User: Which surface does this 94-residue minibinder cover on its target, a Tyr recombinase domain-containing protein from Pseudomonadaceae?

Target: MMPDDLNRFLAEIRSRTTDAEYLVAWLVCRMGMTATAALKLNLDCVEIHENGHIVIKPARAWLSVPKSIERILLEVLSEIKPDWAETPPKERSLIKLFAKHIPAQPYFIDKAFQGKTRILRNSAIFSAMMRGNLDRVTLHHAMGVSMPHLVQLEKLLSADIHCRLDPEFIKKRNKHILGTADD

Starting binder: LTLIEQYFQRYLDLGVELITGVDNGDKKKIVKFMNFLSELEAQYPKSKDVFQDAKKKLQYLHDNLEKLSDEEQEEILDEVINAVYDFFIAEFNS

A model of the two together, with the target as the first chain:
Amino acid sequence: MMPDDLNRFLAEIRSRTTDAEYLVAWLVCRMGMTATAALKLNLDCVEIHENGHIVIKPARAWLSVPKSIERILLEVLSEIKPDWAETPPKERSLIKLFAKHIPAQPYFIDKAFQGKTRILRNSAIFSAMMRGNLDRVTLHHAMGVSMPHLVQLEKLLSADIHCRLDPEFIKKRNKHILGTADD
Amino acid sequence: LTLIEQYFQRYLDLGVELITGVDNGDKKKIVKFMNFLSELEAQYPKSKDVFQDAKKKLQYLHDNLEKLSDEEQEEILDEVINAVYDFFIAEFNS
């Protein structure tokens, strides 16, 4: 699934989801989370940075979010715990971000994603690889994707580029077929 | 390469095989990774809980592969593979 297809999916789902439901879809499509992992997030995954911006920790790294997502996140947080910003992280770690807004989680996952969660997640990871030129360790910390999963997706991405008639891939393949004494 | 570096390279290769095998319904790739974890457990007994817990999760994945959704499979894989990664990072830093 190409980056434009992810943007199209998020735009389509916006009209048929609540703010909390859209946040979960956004985390899957942009942060590469499984839907189950996103639904398990606690309030300690959100902080106010010293510069006043909201940061979220979907995996192992704190990340800034677009302003539109920040607005939605603040509304969801204020509905769950209005004084969340003054609440210590230890207490916030006991409060689920989405449980009150999405009580029937298996039904939501099935209805919202329509069996496409894996494709959407992999597309999010591919998009991050292509746009950011980020190394595996950075992607692992930011998105929580395992190192072998990143290796697998890197191989698939490289093969897809070569199958689109990359001259260097064709050259390497021909060298292997023709052989040299260096083998 | 040091011994730990050799195990890490195998971890990456077998992790790719594991993910691919689960995608294809190939339970033999799950068993292959569990055997690798047993090898790590024998070599690194101070971390045996990491490898025993990972093998337990993989046994569950193996036994229920046809019943588990893609999302449930991915969650189990991430838990196992990341726990083993954390073991390697701790060993590299020791």
């Amino acid at each position: 699934m190409m980056p434009d297809d992810l943007n199209r999916f998020l735009a389509e789902i916006r009209s048929r989801t609540t703010d909390a439901e859209y946040l979960v879809a956004w985390l899957v499509c942009r942060m590469g989370m499984t839907a189950t992992a996103a639904l398990k997030l606690n309030l300690d995954c959100v902080e106010i940075h010293e510069n006043g911006h909201i940061v979220i920790k979907p995996a192992r790294a704190w990340l800034s979010v677009p302003k539109s997502i920040e607005r939605i996140l603040l509304e969801v947080l204020s509905e769950i715990k209005p004084d969340w910003a003054e609440t210590p992280p230890k207490e916030r770690s006991l409060i689920k971000l989405f449980a009150k807004h999405i009580p029937a989680q298996p039904y939501f996952i099935d209805k919202a994603f329509q069996g496409k969660t894996r494709i959407l997640r992999n597309s999010a990871i591919f998009s991050a690889m292509m746009r950011g030129n980020l190394d595996r360790v950075t992607l692992h910390h930011a998105m929580g994707v395992s190192m072998p999963h990143l290796v697998q997706l890197e191989k698939l991405l490289s093969a897809d580029i070569h199958c689109r008639l990359d001259p260097e891939f064709i050259k390497k393949r021909n060298k292997h077929i023709l052989g040299t004494a260096d083998d | 390469l040091t011994l730990i570096e050799q195990y890490f390279q195998r971890y990456l290769d077998l992790g790719v095989e594991l993910i691919t095998g689960v995608d294809n319904g190939d339970k033999k790739k799950i068993v292959k990774f569990m055997n690798f974890l047993s090898e790590l457990e024998a070599q690194y007994p101070k971390s045996k809980d990491v490898f025993q817990d990972a093998k337990k999760k993989l046994q569950y994945l193996h036994d229920n592969l046809e019943k588990l959704s893609d999302e449930e499979q991915e969650e189990i894989l991430d838990e196992v593979i990341n726990a083993v990664y954390d073991f390697f990072i701790a060993e590299f830093n020791s």

Expert: Binder helix 1 lies over target Met147 to Gln152. Helix 4 shares that patch and extends to target Thr34 through Lys40, plus Arg60, Arg118 and Arg121. Every structure and binding effect here is computed, not measured.

User: Binder Ile81, in helix 4, rests against target Ser146 and Pro148. Would p.Ile81Val leave binding unaffected?

Expert: No, predicted binding rises sharply, making this candidate the incumbent. Valine keeps the same partners, so the contacts don't explain the gain; perhaps a smaller side chain fits more comfortably.

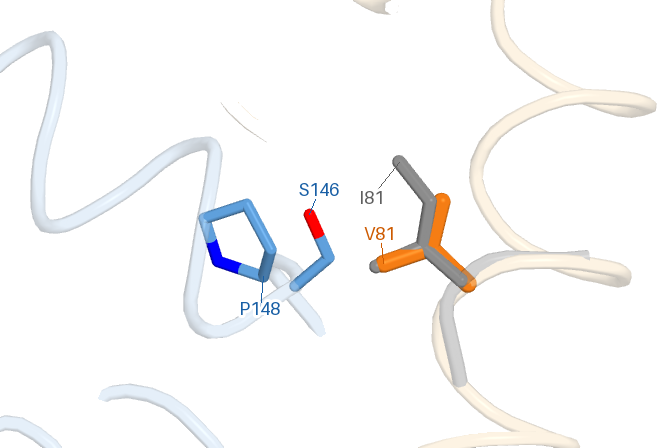
p.Ile81Val beside target Ser146 and Pro148, with the old side chain gray, the new one orange and target residues blue. These views use one predicted model apiece and draw its polar contacts as dashes; the text goes by what most predictions agree on, which may be fewer bonds.

User: Asp70, in helix 4, forms a salt bridge with target Arg118. Does p.Asp70Phe push affinity up or down?

Expert: Down, as modelled, so the incumbent stays. Phenylalanine only grazes Arg118, and binder Glu74 also loses its bridge there. Lost charge pairing probably accounts for it.

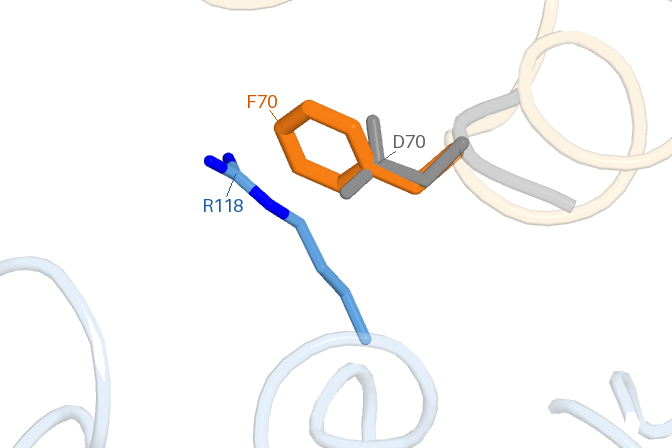
p.Asp70Phe beside target Arg118.

User: Tyr85, in helix 4, lies against target His140 and Met147. Would p.Tyr85Arg tighten or loosen the grip?

Expert: Loosen it greatly, the prediction says. No reliable bound arrangement emerges; a flexible, charged chain may be a poor substitute for the broad ring.

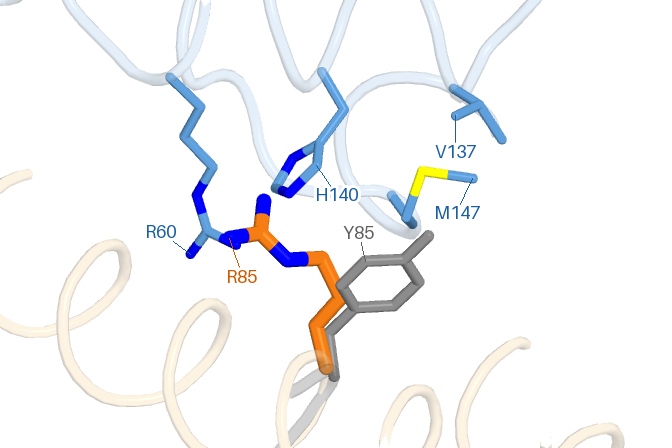
p.Tyr85Arg overlaid on the incumbent's pose, near target Arg60, His140 and Met147.

User: In helix 4, Glu71 hydrogen-bonds to target Ala35, Thr36 and Thr117, while Glu75 bonds to target Thr34 and pairs with Lys40. Is binding unaffected by p.Glu71Leu + p.Glu75Phe?

Expert: No, computed binding drops, and the pair is set aside. Leucine meets target Asp110 and Thr117, phenylalanine covers Thr36, Ala37 and Lys40, and binder Glu74 loses its bridge to target Arg118. Lost polar bonds may matter, but this candidate cannot separate the mutations.

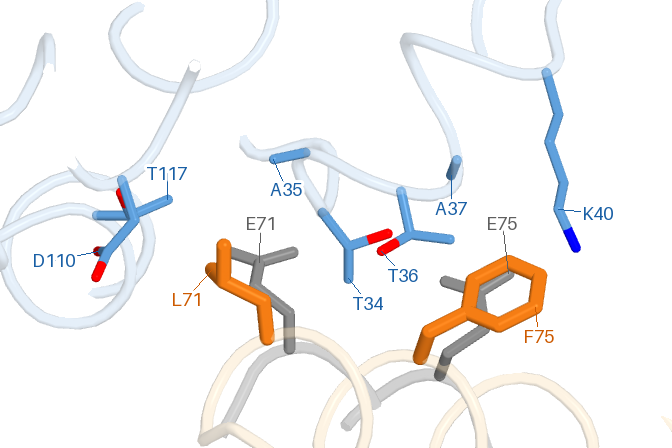
p.Glu71Leu + p.Glu75Phe among target Ala35, Thr36, Lys40 and Thr117.

User: What is your opinion of p.Tyr85His, replacing the ring against target His140 and Met147: affinity up or down?

Expert: Far down in the prediction, so tyrosine stays. Histidine keeps only Met147, which binder Leu12 stops touching. The smaller ring probably underfills this site.

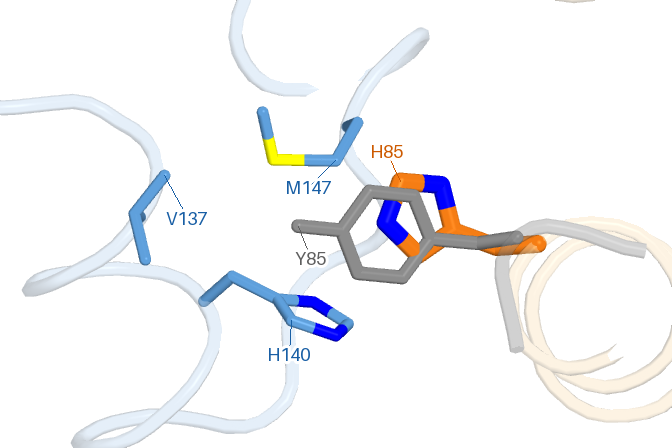
p.Tyr85His near target Val137, His140 and Met147.

User: Asp23, in helix 1, pairs with target Arg118. Would p.Asp23Gln tighten or loosen the hold?

Expert: Tighten it, as modelled, giving a new incumbent. Glutamine trades the salt bridge for a hydrogen bond to target Gln152, which its longer, neutral side chain may be better placed to reach.

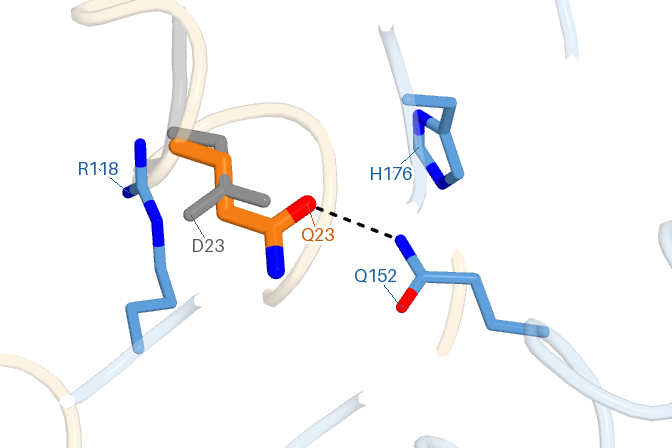
p.Asp23Gln with target Arg118, Gln152 and His176.

User: Binder Glu75 now touches target Thr36 and pairs with Lys40. Is it true that p.Glu75Phe alone changes nothing?

Expert: No, predicted binding rises, and the mutation is carried forward. The ring spreads over target Thr36, Ala37 and Lys40, apparently outweighing the lost salt bridge. That points to binder Leu71 as the earlier pair's liability, although the background differs.

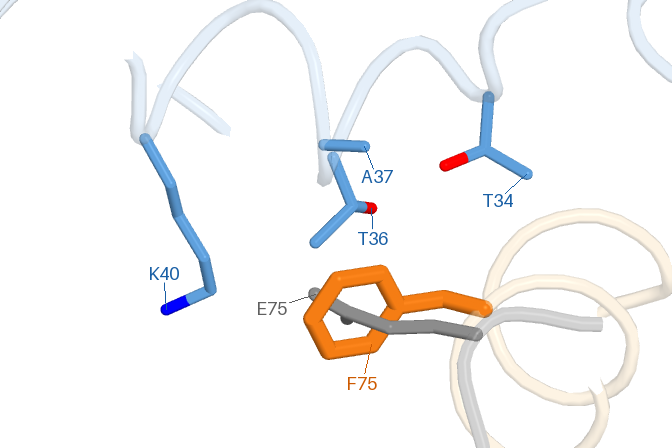
p.Glu75Phe beside target Thr36, Ala37 and Lys40.

User: Does p.Phe75Gly, removing that ring from target Thr36, Ala37 and Lys40, move affinity up or down?

Expert: Steeply down, by computation, so phenylalanine remains. Glycine scarcely reaches target Thr34 and Thr36, though binder Glu79 gains a bridge to target Lys40. Having no side chain likely costs both packing and helix stability.

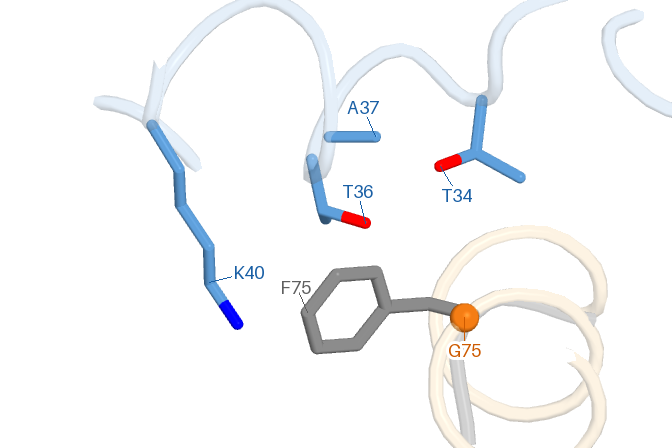
p.Phe75Gly near target Thr34, Thr36, Ala37 and Lys40.

User: In helix 4, Glu74 bridges to target Arg118 and Arg121, and Asp86 to target Arg60. Would p.Glu74Tyr + p.Asp86Trp tighten or loosen the grip?

Expert: The predicted grip is far looser, and the incumbent stands. The candidate cannot be placed with confidence. Replacing arginine-facing acids with bulky rings plausibly hurts, but neither mutation can be singled out here.

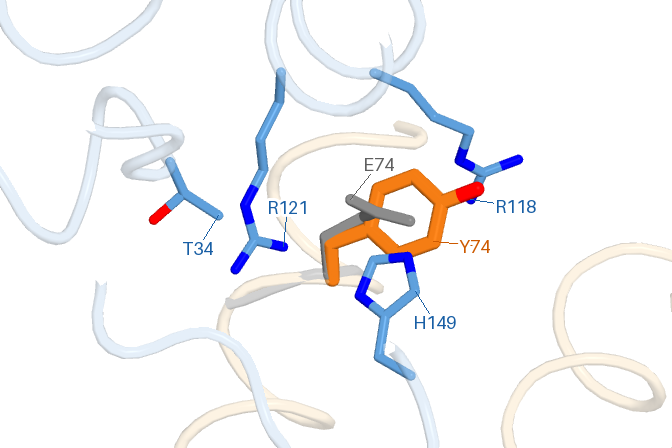
p.Glu74Tyr overlaid on the incumbent's pose, near target Arg118 and Arg121.

User: Ile19, in helix 1, sits against target Pro148 and His149. Would p.Ile19Tyr leave binding unaffected?

Expert: Yes, essentially, as modelled, so isoleucine stays. Tyrosine keeps those contacts and adds a hydrogen bond to target Ser146, which may merely repay the cost of shedding water.

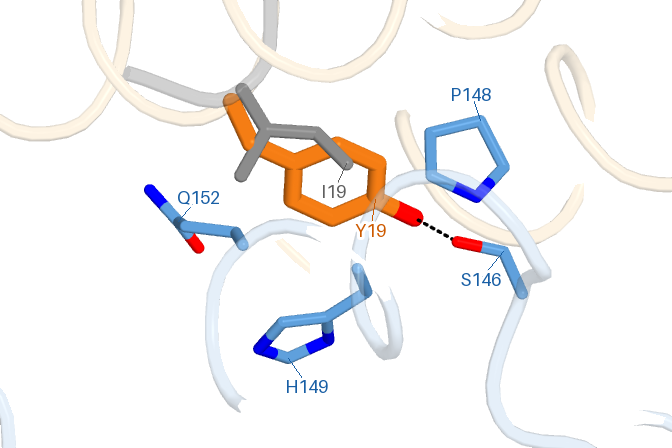
p.Ile19Tyr with target Ser146, Pro148 and His149.

User: Asn82, in helix 4, hydrogen-bonds to the backbone of target Gly144 and touches Ser146. Does p.Asn82Ile send affinity up or down?

Expert: Computed affinity falls a long way, so asparagine stays. There is no trustworthy pose to inspect, but isoleucine's side chain cannot make that hydrogen bond, a likely cause.

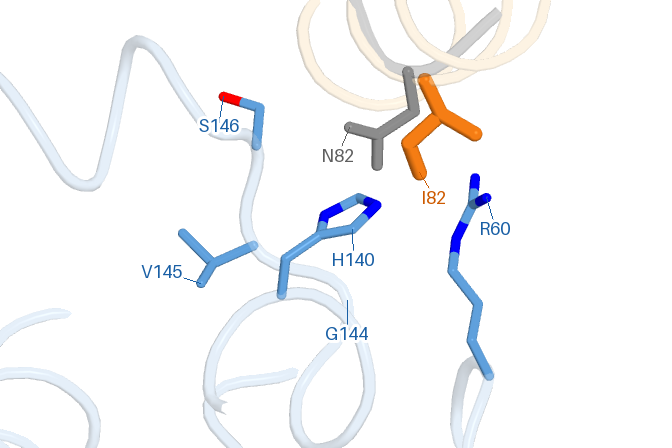
p.Asn82Ile overlaid on the incumbent's pose, near target Gly144, Val145 and Ser146.

User: Would p.Asp86Trp alone, replacing the partner of target Arg60, tighten or loosen the hold?

Expert: Loosen it severely, in the prediction, and it is not kept. Its placement is uncertain, but lost charge pairing or added bulk could be responsible. This mutation could account for the earlier paired result, leaving p.Glu74Tyr unresolved.

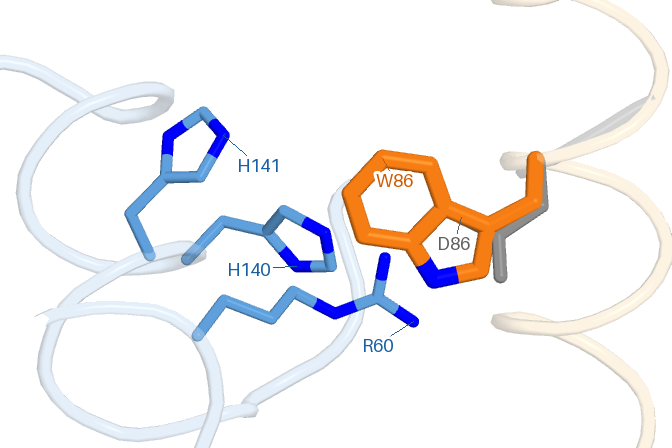
p.Asp86Trp overlaid on the incumbent's pose, near target Arg60, His140 and His141.

User: Binder Glu71 bonds to target Ala35, Thr36 and Thr117, and binder Glu74 to target Arg118 and Arg121. Is binding unchanged by p.Glu71Asp + p.Glu74Asp?

Expert: No, it is predicted to rise, and this becomes the incumbent. Asp71 keeps the bonds to target Ala35 and Thr36 but simply rests against Thr117, while Asp74 bridges only to target Arg118. Binder Phe75 also reaches target Thr34. Shorter acids may seat the helix more snugly, though the credit belongs to the pair.

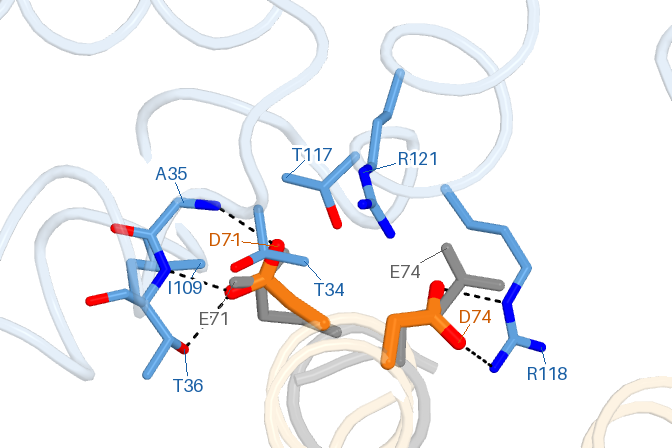
p.Glu71Asp + p.Glu74Asp among target Ala35, Thr36, Thr117, Arg118 and Arg121.

User: Phe75 now covers target Thr34, Thr36, Ala37 and Lys40. Does p.Phe75Asn push affinity up or down?

Expert: Neither direction, it seems from the prediction, so the incumbent holds. Asparagine touches both threonines and hydrogen-bonds to Thr34, while binder Glu79 pairs with target Lys40, possibly offsetting the ring's loss.

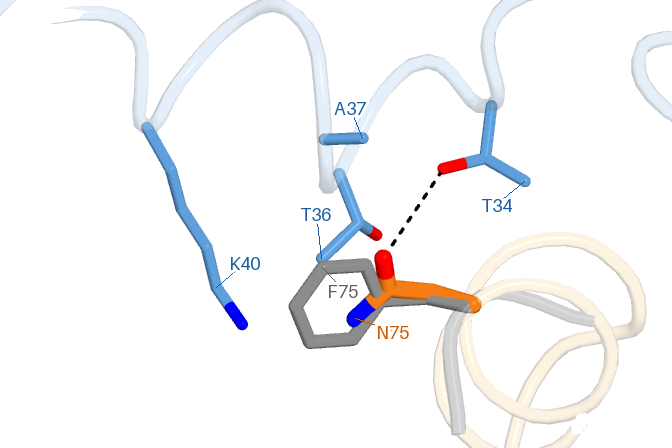
p.Phe75Asn beside target Thr34, Thr36 and Lys40.

User: And would p.Phe75Ser, replacing the ring on that same patch, tighten or loosen the grip?

Expert: Neither, likely: modelled binding is similar, and phenylalanine stays. Serine touches target Thr34 and Thr36, and the binder Glu79 bridge reappears. Glycine has that bridge too, in an earlier background, so threonine contact or helix stability may be the difference.

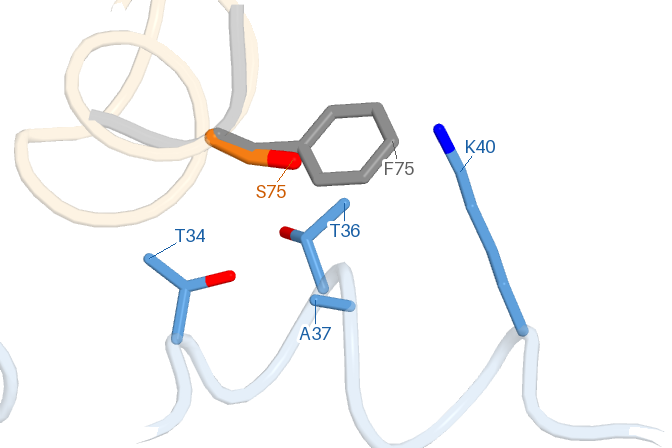
p.Phe75Ser beside target Thr34, Thr36 and Lys40.

User: Gly15, in helix 1, just brushes target Pro148. Would p.Gly15Ile leave binding unaffected?

Expert: No, predicted binding drops heavily, so glycine stays. Isoleucine presses on Pro148, while binder Leu12 loses target Met147 and binder Val16 loses target Pro148 and Gln152. The bulk probably props the helix away.

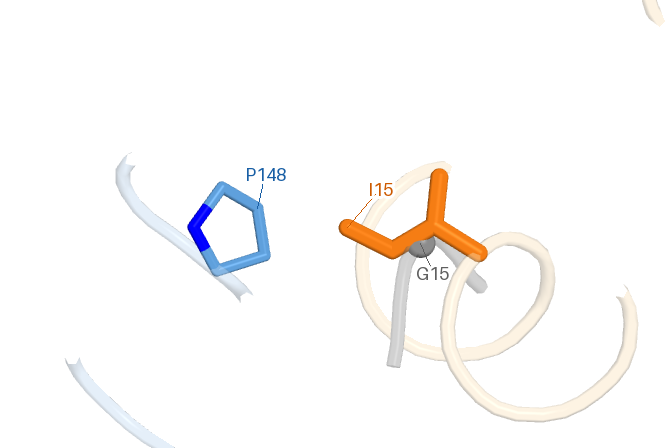
p.Gly15Ile beside target Pro148.

User: Which candidate ranks best overall?

Expert: The one carrying p.Asp23Gln + p.Glu71Asp + p.Glu74Asp + p.Glu75Phe + p.Ile81Val. It is predicted to bind far better than the start, with a confidently modelled interface.

Final binder: LTLIEQYFQRYLDLGVELITGVQNGDKKKIVKFMNFLSELEAQYPKSKDVFQDAKKKLQYLHDNLEKLSDDEQDFILDEVVNAVYDFFIAEFNS

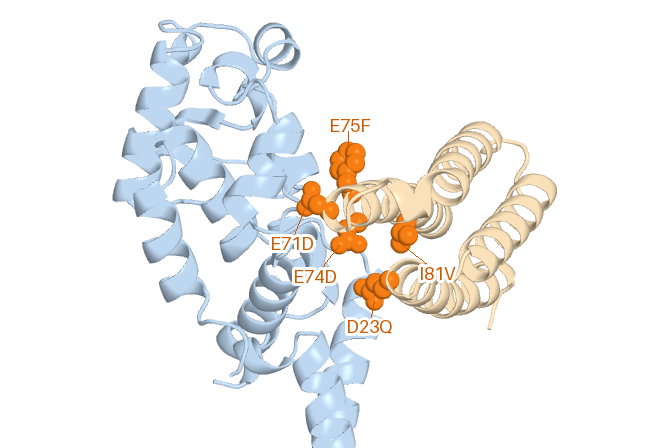
The final complex, with the target pale blue, the binder pale orange and side chains that differ from the start as orange spheres.

User: What does this target want from a binder?

Expert: The predictions favor a close hydrophobic fit around target Pro148 from binder Tyr11, Leu12, Val16 and Ile19, with glycine at 15 and valine at 81 leaving room. Binder Tyr85 supplies a broad ring against target His140 and Met147.

They also favor acids at binder 70, 74, 78 and 86, facing the target's arginines, with aspartates preferred jointly at 71 and 74. Hydrogen bonds link binder Asp71 and Asn82 to the target's backbone, and binder Thr20 and Gln23 to target Gln152. Binder position 75 accepts phenylalanine, asparagine or serine.

The changes to avoid in the binder, by these predictions, are bulk at 15, glycine at 75, arginine or histidine at 85, and hydrophobic replacements at 70, 82, 86 and probably 71.